A small helical binder has to bury enough nonpolar surface to hold its place while finding partners for the charged and polar groups that it takes out of water. That was the problem posed by the chemoreceptor zinc-binding domain-containing protein from Caulobacter, whose site of helices and loops mixed all three kinds of chemistry. Structures and outcomes alike came from computation, with effects judged by scoring the modelled interface rather than by experiment.

The target sequence was: MWIGGGFGNRSETKLSQNSPMFEPEGLAMDFLEHAHQHTLIRETLGAAISEQRSFDARELKSDRLCPTGCWLHGEGSRRWAGNHAFLNLLEAHREFHLRAGEVAELAQRGATVEAQRALRNGTPFAHALADLNAAFRRMKAAASVAA

The starting minibinder, of 94 residues, was: SELKKELEELRPMAEDAMRKAGEGGIMMKLNKKYLEYQFKKGEKYVKMLADPNLSSGDRKKVEKHVKLAQSQIRDSIKWVRKYVKEKEADEKQQ

Modelled complex:
Amino acid sequence: MWIGGGFGNRSETKLSQNSPMFEPEGLAMDFLEHAHQHTLIRETLGAAISEQRSFDARELKSDRLCPTGCWLHGEGSRRWAGNHAFLNLLEAHREFHLRAGEVAELAQRGATVEAQRALRNGTPFAHALADLNAAFRRMKAAASVAA
Amino acid sequence: SELKKELEELRPMAEDAMRKAGEGGIMMKLNKKYLEYQFKKGEKYVKMLADPNLSSGDRKKVEKHVKLAQSQIRDSIKWVRKYVKEKEADEKQQ
């Protein structure tokens, strides 16, 4: 099984201080990569629903089981306690997993059309994903300044 | 050198964890994709450390990126192992 998605297959070796290849000194997390991971969750969930594949909604409801969640509830909490951007990210991430889990529960019960509708634009899930992506961008900016 | 060696040691650990986990659910599939992506990034940054034109300041920044990738890989391995234990415990209760 091999990864075919994600940032960074642009193989340029130019060294620019504004390049995505060089994070500001002091960053411990690649926030844009984690934002991409959550967009991938939507795509993967949508495909599973369309194909009526079996899956366990409990995995998606937890905000502690993905790599982002592990960081948020571990080193992230230690380093960024009290930071407004971090607290916003923590809440947006929890909300995203709640909404993703609700969609997955619909699909798990066989409510395929309802699950497909719940992933559309304008839904609580779509709003939660947009809020999470904005929270990742704000956290990246906050982490860049602190460095 | 030391960072390269450490990253190389993480790969067999990741492969073993993924093999023991099997196919898994949607979060396992996503974690496996993310893990491979972090290895690609770490290897890319390690290659940059071999660049003789790299300044001392840029070298420190690249080293931090390698360490970040390694940390993400270690967290992902831990997650995979925890997932297997939780799934086995859940199945045993049934």

Each variant was made from and compared with the baseline, the best design up to that point, and every replacement was in the binder.

The first variant, p.Glu36Ser, exchanged an acid in helix 2 for a small hydroxyl side chain. Glu36 had no assignable partners, because the starting design could not be placed reliably on the target. Predicted affinity stayed about the same. The placement remained uncertain, suggesting that this charge was not the main obstacle.

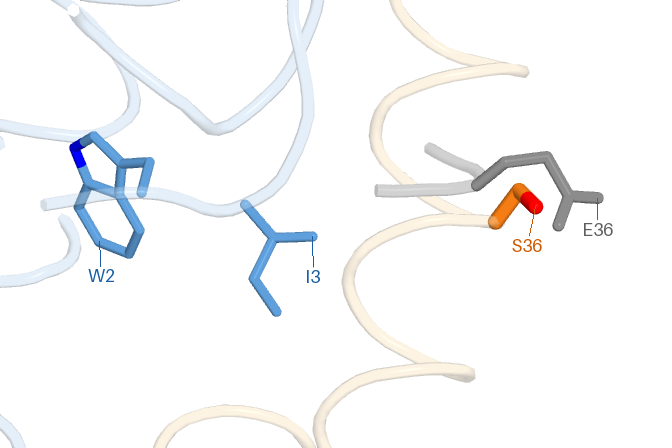
The site of p.Glu36Ser, with the old side chain in gray, the new one in orange, and target Trp2 and Ile3 in blue. Each close-up shows one of several predicted models, with close polar atoms joined by dashes; the description keeps to bonds found in a majority of the models.

In helix 3, p.His65Gln put an amide in place of an imidazole whose contacts were likewise undefined. Computed binding was essentially unchanged. No dependable binding mode emerged from which to interpret this polar exchange.

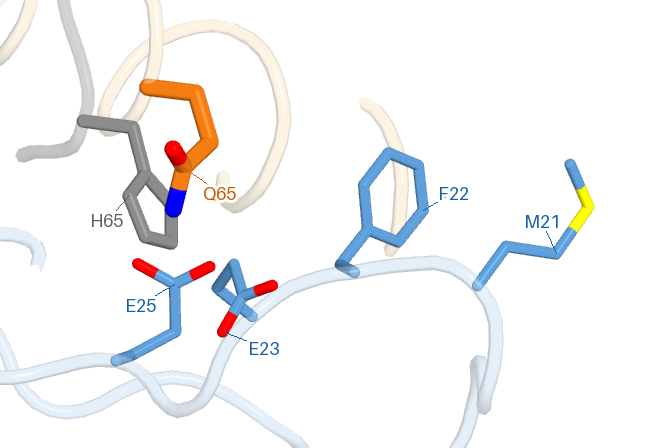
The replacement p.His65Gln, shown with target Met21, Phe22, Glu23 and Glu25.

The replacement p.Trp79Phe reduced an aromatic side chain in helix 3 that had no established partner. The variant was level with the baseline by the score. Phe79 did rest against target Leu65, but this nonpolar contact was apparently insufficient to matter.

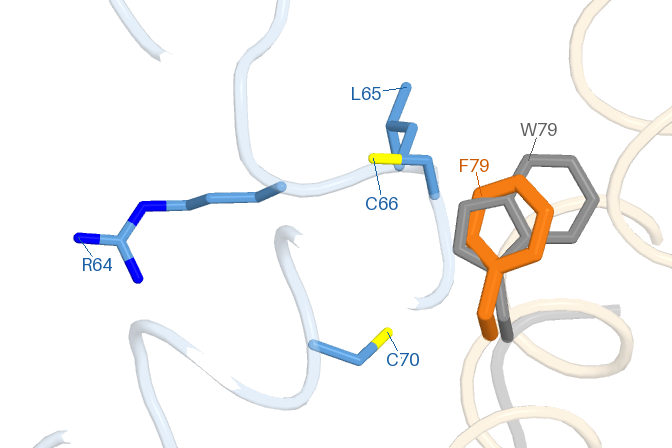
The replacement p.Trp79Phe, with target Arg64, Leu65, Cys66 and Cys70.

With p.Lys64Met, a helix 3 lysine of unknown contacts became an uncharged residue of similar length. There was no appreciable change in predicted affinity. The added hydrophobicity left the binder's position unresolved.

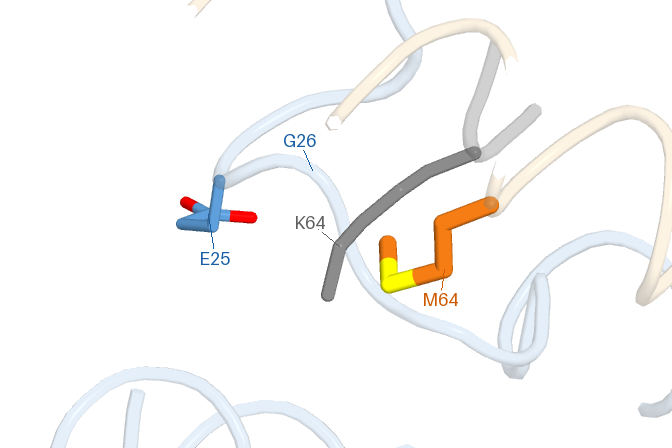
A view of p.Lys64Met with target Glu25 and Gly26.

In p.Lys29Gln, a neutral amide replaced a helix 2 lysine whose partners were also undetermined. Computed binding held steady. The complex was still too uncertain to offer an explanation, and the starting design remained the baseline.

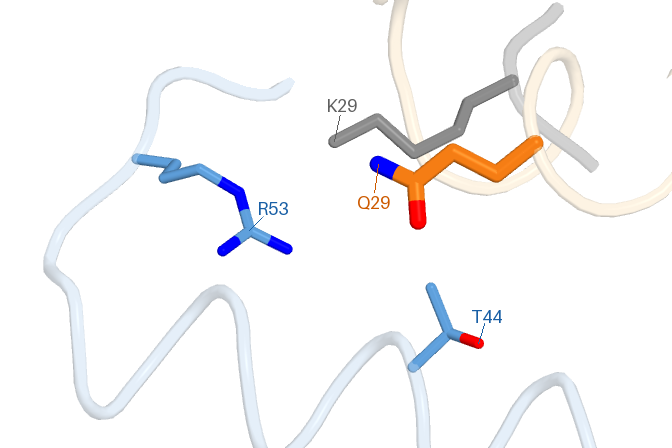
The site of p.Lys29Gln, drawn with target Thr44 and Arg53.

The variant p.Met27Ile substituted a branched hydrocarbon for a flexible helix 2 methionine with no reliably modelled contacts. Predicted affinity increased greatly, and this variant became the baseline. The binder now took a defined position, with Ile27 nestled among target Ile41, Glu59, Leu60, Leu65 and Cys66. Being compact and less mobile than methionine, isoleucine probably fitted this largely nonpolar pocket better and lost less freedom on entering it.

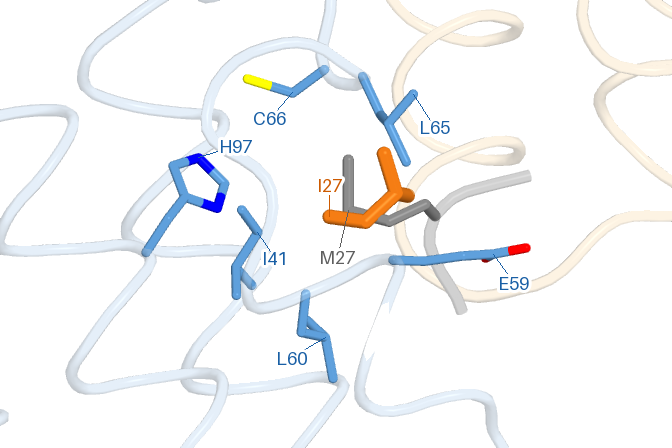
The replacement p.Met27Ile, with target Ile41, Glu59, Leu60, Leu65, Cys66 and His97.

Further along helix 2, p.Tyr34Val removed a ring that lay against target Glu33, His34, Gln37 and Pro67. Computed binding went down sharply, and tyrosine was retained. Valine reached only target Gln37 and Pro67, and the binder shifted. Hydrogen bonds were lost from the backbone of binder Leu30 to target Gln37, and from binder Tyr37 to the backbone of target Met29 and Asp30. The broad ring seemed to brace helix 2 in this baseline's arrangement.

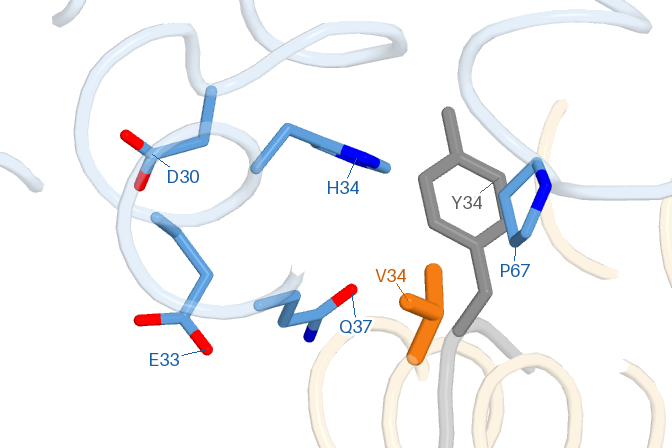
A view of p.Tyr34Val with target Asp30, Glu33, His34, Gln37 and Pro67.

The replacement p.Trp79Glu introduced an acid where the indole had contacted target Leu65 and Cys70 and donated a hydrogen bond to the Leu65 backbone. The variant was far superior by the score and was adopted as the baseline. Glu79 lay against target Arg64 and Cys70, forming a salt bridge with the arginine. The binder repositioned, so that the backbones of its Ile27 and Met28 hydrogen-bonded to target Glu59 and Met28 met target Leu65, although binder Leu30 and Tyr37 gave up some contacts. Both the charge pairing and the new seating of helix 2 plausibly contributed.

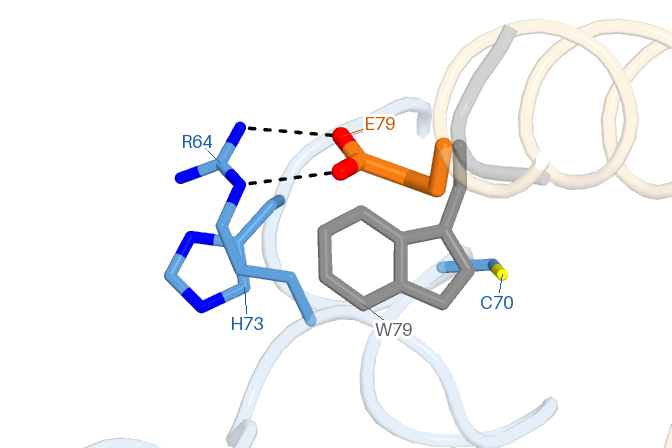
The replacement p.Trp79Glu, with the old binder superimposed on the new pose and target Arg64, Cys70 and His73 drawn.

Next, p.Glu79Arg reversed the charge of the residue that touched target Cys70 and paired with target Arg64. Predicted affinity decreased, so glutamate stayed. Arg79 kept only the Cys70 contact, and the binder moved again. Its Ile27 lost touch with target Ile41 and Leu60 and its backbone bond to Glu59, which new contacts by binder Ile26 and Leu30 apparently did not offset. This supported the inference that target Arg64 favored an opposing acid.

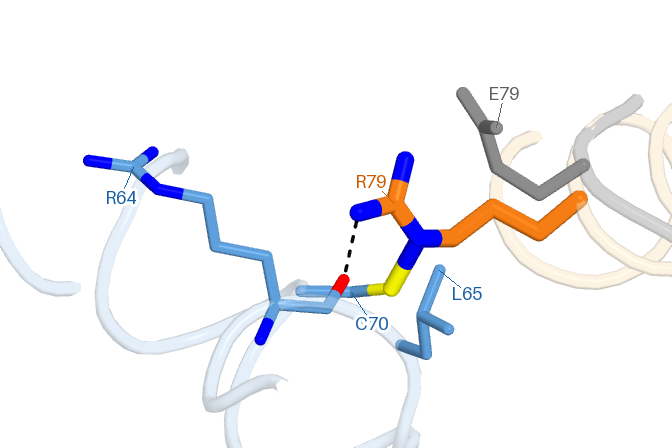
The replacement p.Glu79Arg, with the old binder overlaid on the new pose and target Arg64, Leu65 and Cys70 drawn.

In p.Tyr37Lys, a flexible cation replaced a helix 2 ring that only grazed target Asp30. Computed binding went up, and the lysine was carried forward. Lys37 lay along target Glu33 and formed a salt bridge with it, probably a better use of this acidic neighborhood. Elsewhere, binder Gly25 and Tyr83 gained hydrogen bonds to target Glu59, and binder Lys87 paired with target Asp56, while some packing on target Phe22 and Cys70 was lost.

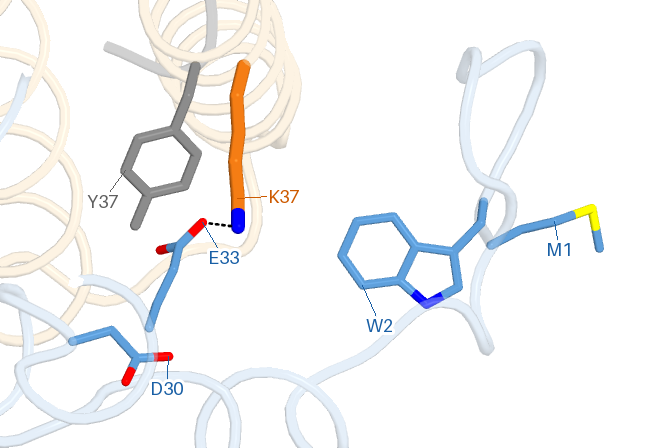
The site of p.Tyr37Lys, with target Met1, Trp2, Asp30 and Glu33.

The variant p.Asp51Phe placed an aromatic ring at a loop position that had no persistent contact with the target. It was neither superior nor inferior by the score and was set aside. Binder Gln72 gained a hydrogen bond to the backbone of target Pro67, but Phe51 found no stable partner, which likely explained the result.

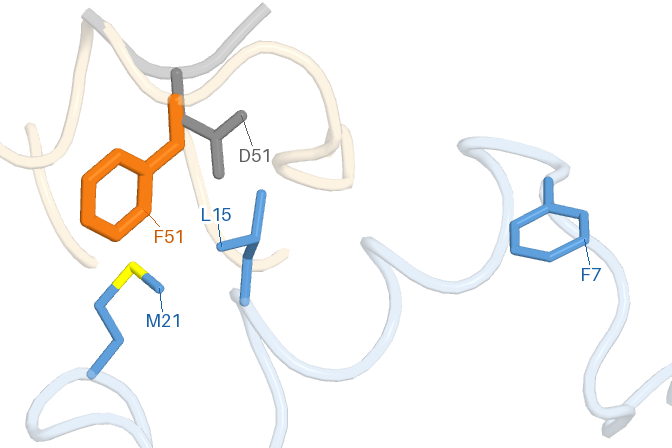
A view of p.Asp51Phe with target Phe7, Leu15 and Met21.

The replacement p.Leu30Ile moved the branch point of a helix 2 side chain touching target Gln37, Ile41 and Pro67. Predicted affinity was much the same, and leucine was kept. Ile30 no longer reached Gln37 but preserved both nonpolar contacts, amid small rearrangements elsewhere. Either isomer appeared able to cover this patch.

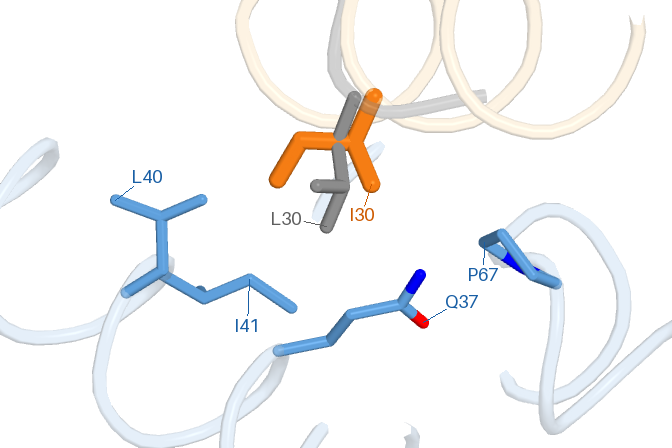
The replacement p.Leu30Ile, with target Gln37, Leu40, Ile41 and Pro67.

In helix 3, p.Lys82Arg altered a residue that sat near the similarly charged target Arg64. Computed binding scarcely moved, leaving the baseline as it was. Arg82 made contact with that arginine, and binder Asp75 with target Cys70, but any electrostatic repulsion presumably persisted.

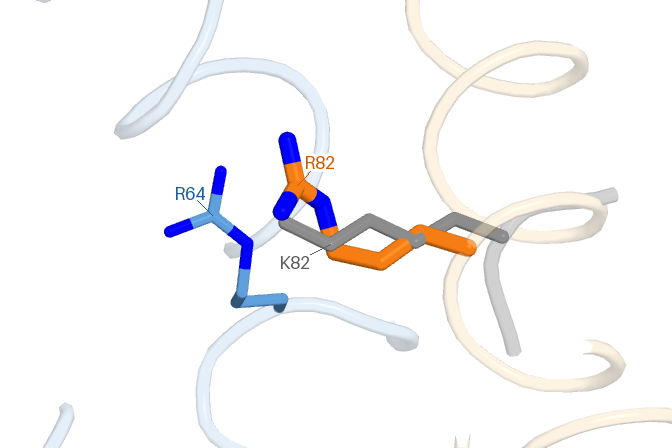
The site of p.Lys82Arg, drawn with target Arg64.

The replacement p.Tyr34Val was then made in the baseline containing Glu79 and Lys37, where the tyrosine hydrogen-bonded to target His34 and leaned on both that residue and Pro67. Predicted affinity remained about level, and the replacement was not adopted. Val34 touched target Met29 and Pro67. Binder Gln38 gained a hydrogen bond to the backbone of target Ala28, and binder Leu68 met target Gly26 and Leu27, while contacts with target Phe22 and Arg78 were lost. The contrast with the earlier large penalty suggested that the interactions acquired since then had made the interface less dependent on the ring.

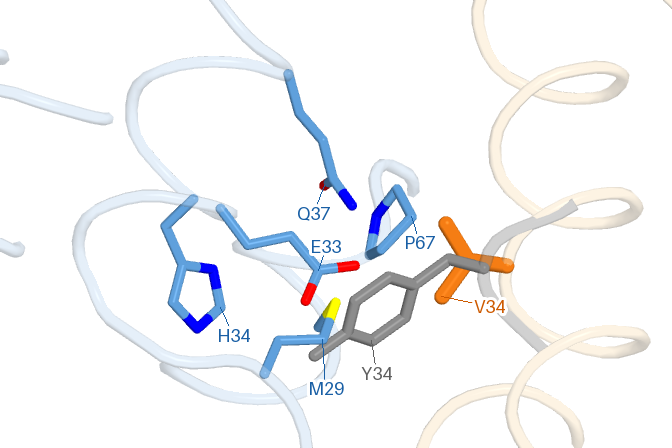
The replacement p.Tyr34Val, with target Met29, Glu33, His34, Gln37 and Pro67.

Near the end of helix 3, p.Asp90Ser removed an acid that formed a salt bridge with target Arg58. The variant was comparable by the score, and aspartate remained. Ser90 merely brushed the arginine, so this peripheral ion pair had probably contributed little, as is common for those exposed to water.

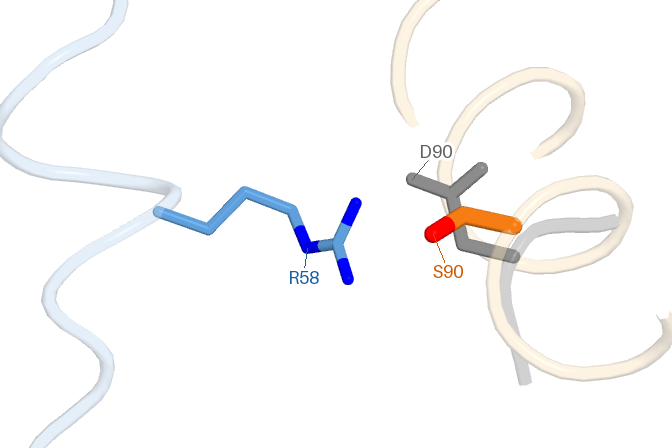
A view of p.Asp90Ser with target Arg58.

With p.Asp58Arg, the charge was reversed on a helix 3 residue resting against target Phe22. No real change in computed binding followed, and the baseline stood. The new arginine touched the same ring, implying a contact largely indifferent to the sign of the charge.

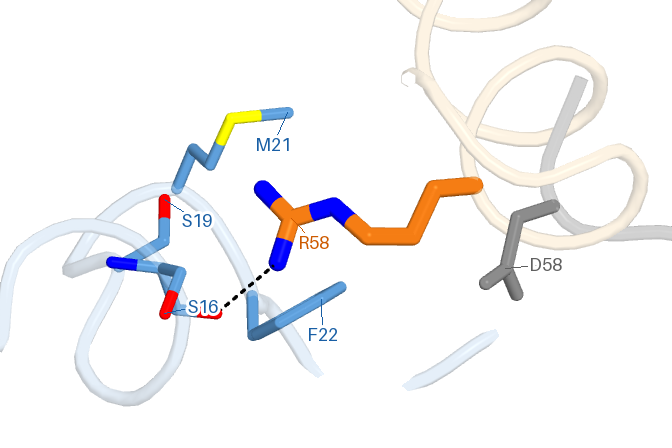
The site of p.Asp58Arg, with target Ser16, Ser19, Met21 and Phe22.

The variant p.Val80Met lengthened a helix 3 side chain in marginal contact with target Leu65. Predicted affinity neither increased nor decreased appreciably, so valine was retained. Despite added packing by binder Asp75 and Asp90, the methionine itself still only skimmed Leu65 and seemingly buried little more surface.

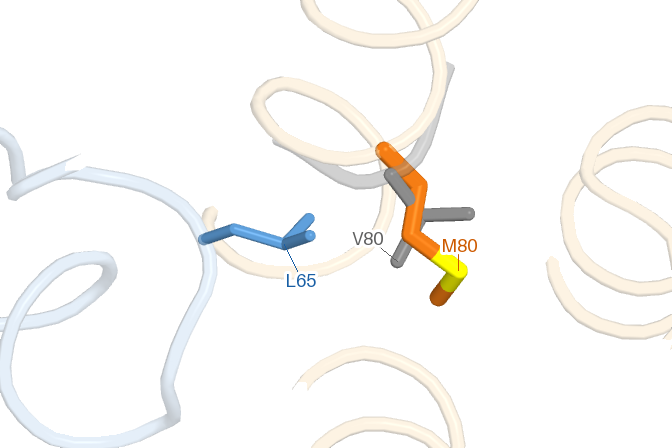
The replacement p.Val80Met, shown with target Leu65.

In p.Ile27Trp, an indole replaced the isoleucine that sat among target Ile41, Glu59, Leu60, Leu65 and Cys66 and bonded through its backbone to Glu59. Computed binding went down. Trp27 kept those neighbors, reached target His38, Phe96 and His97, and hydrogen-bonded to His97 and the Leu60 backbone. However, its backbone bond to Glu59 disappeared, as did the packing of binder Ile26 on target Leu45 and of binder Leu30 on target Ile41. The bulky ring probably won its extra contacts by disturbing the seating of helix 2.

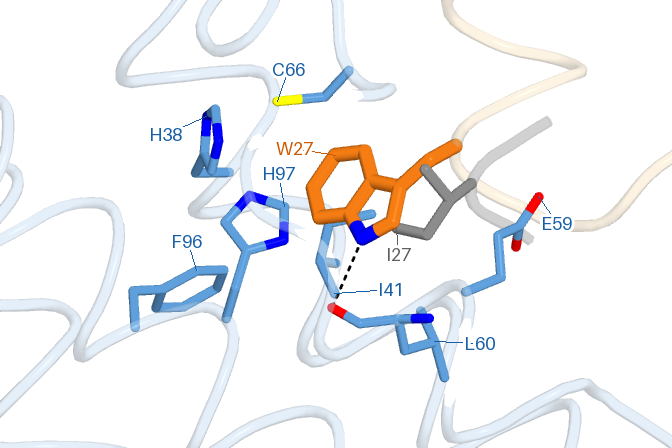
The replacement p.Ile27Trp, with target His38, Ile41, Glu59, Leu60, Cys66, Phe96 and His97.

The best design overall combined p.Met27Ile, p.Trp79Glu and p.Tyr37Lys. It was far superior to the start by the score, and its interface was predicted with confidence.

Its sequence was: SELKKELEELRPMAEDAMRKAGEGGIIMKLNKKYLEKQFKKGEKYVKMLADPNLSSGDRKKVEKHVKLAQSQIRDSIKEVRKYVKEKEADEKQQ

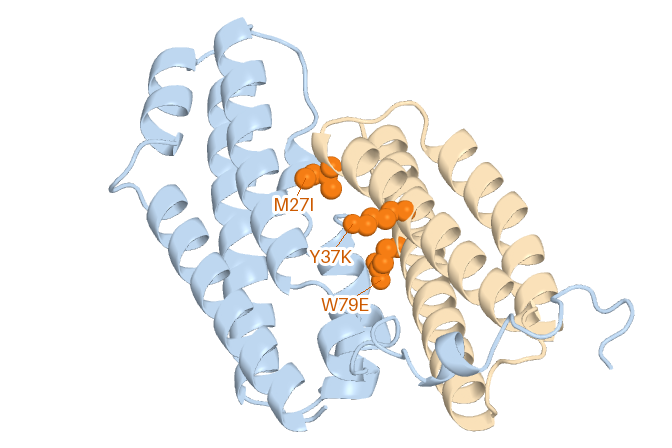
The whole final complex, with the target in pale blue, the binder in pale orange, and side chains differing from the start as orange spheres.

The predictions favored a compact, branched hydrophobe at binder position 27, in the pocket lined by target Ile41, Leu60, Leu65 and Cys66, with the neighboring binder backbone hydrogen-bonded to target Glu59. Around this anchor they favored complementary charges: an acid at binder position 79 for target Arg64, and a base at binder position 37 for target Glu33. Leucine or isoleucine served at binder position 30, and tyrosine was the safer choice at 34, although its importance depended on the rest of the design. Binder Tyr83 and Lys87 engaged target Asp56, and binder Ser71 and Asp75 engaged target Arg78, but these positions were never varied.

The choices to avoid, by the same predictions, were a flexible or oversized side chain at binder position 27 and a cation or tryptophan at 79. Replacements at binder positions 51, 58, 80, 82 and 90 made little difference to computed binding, which appeared to depend more on the fit of the anchor and on well-placed charges than on adding contacts.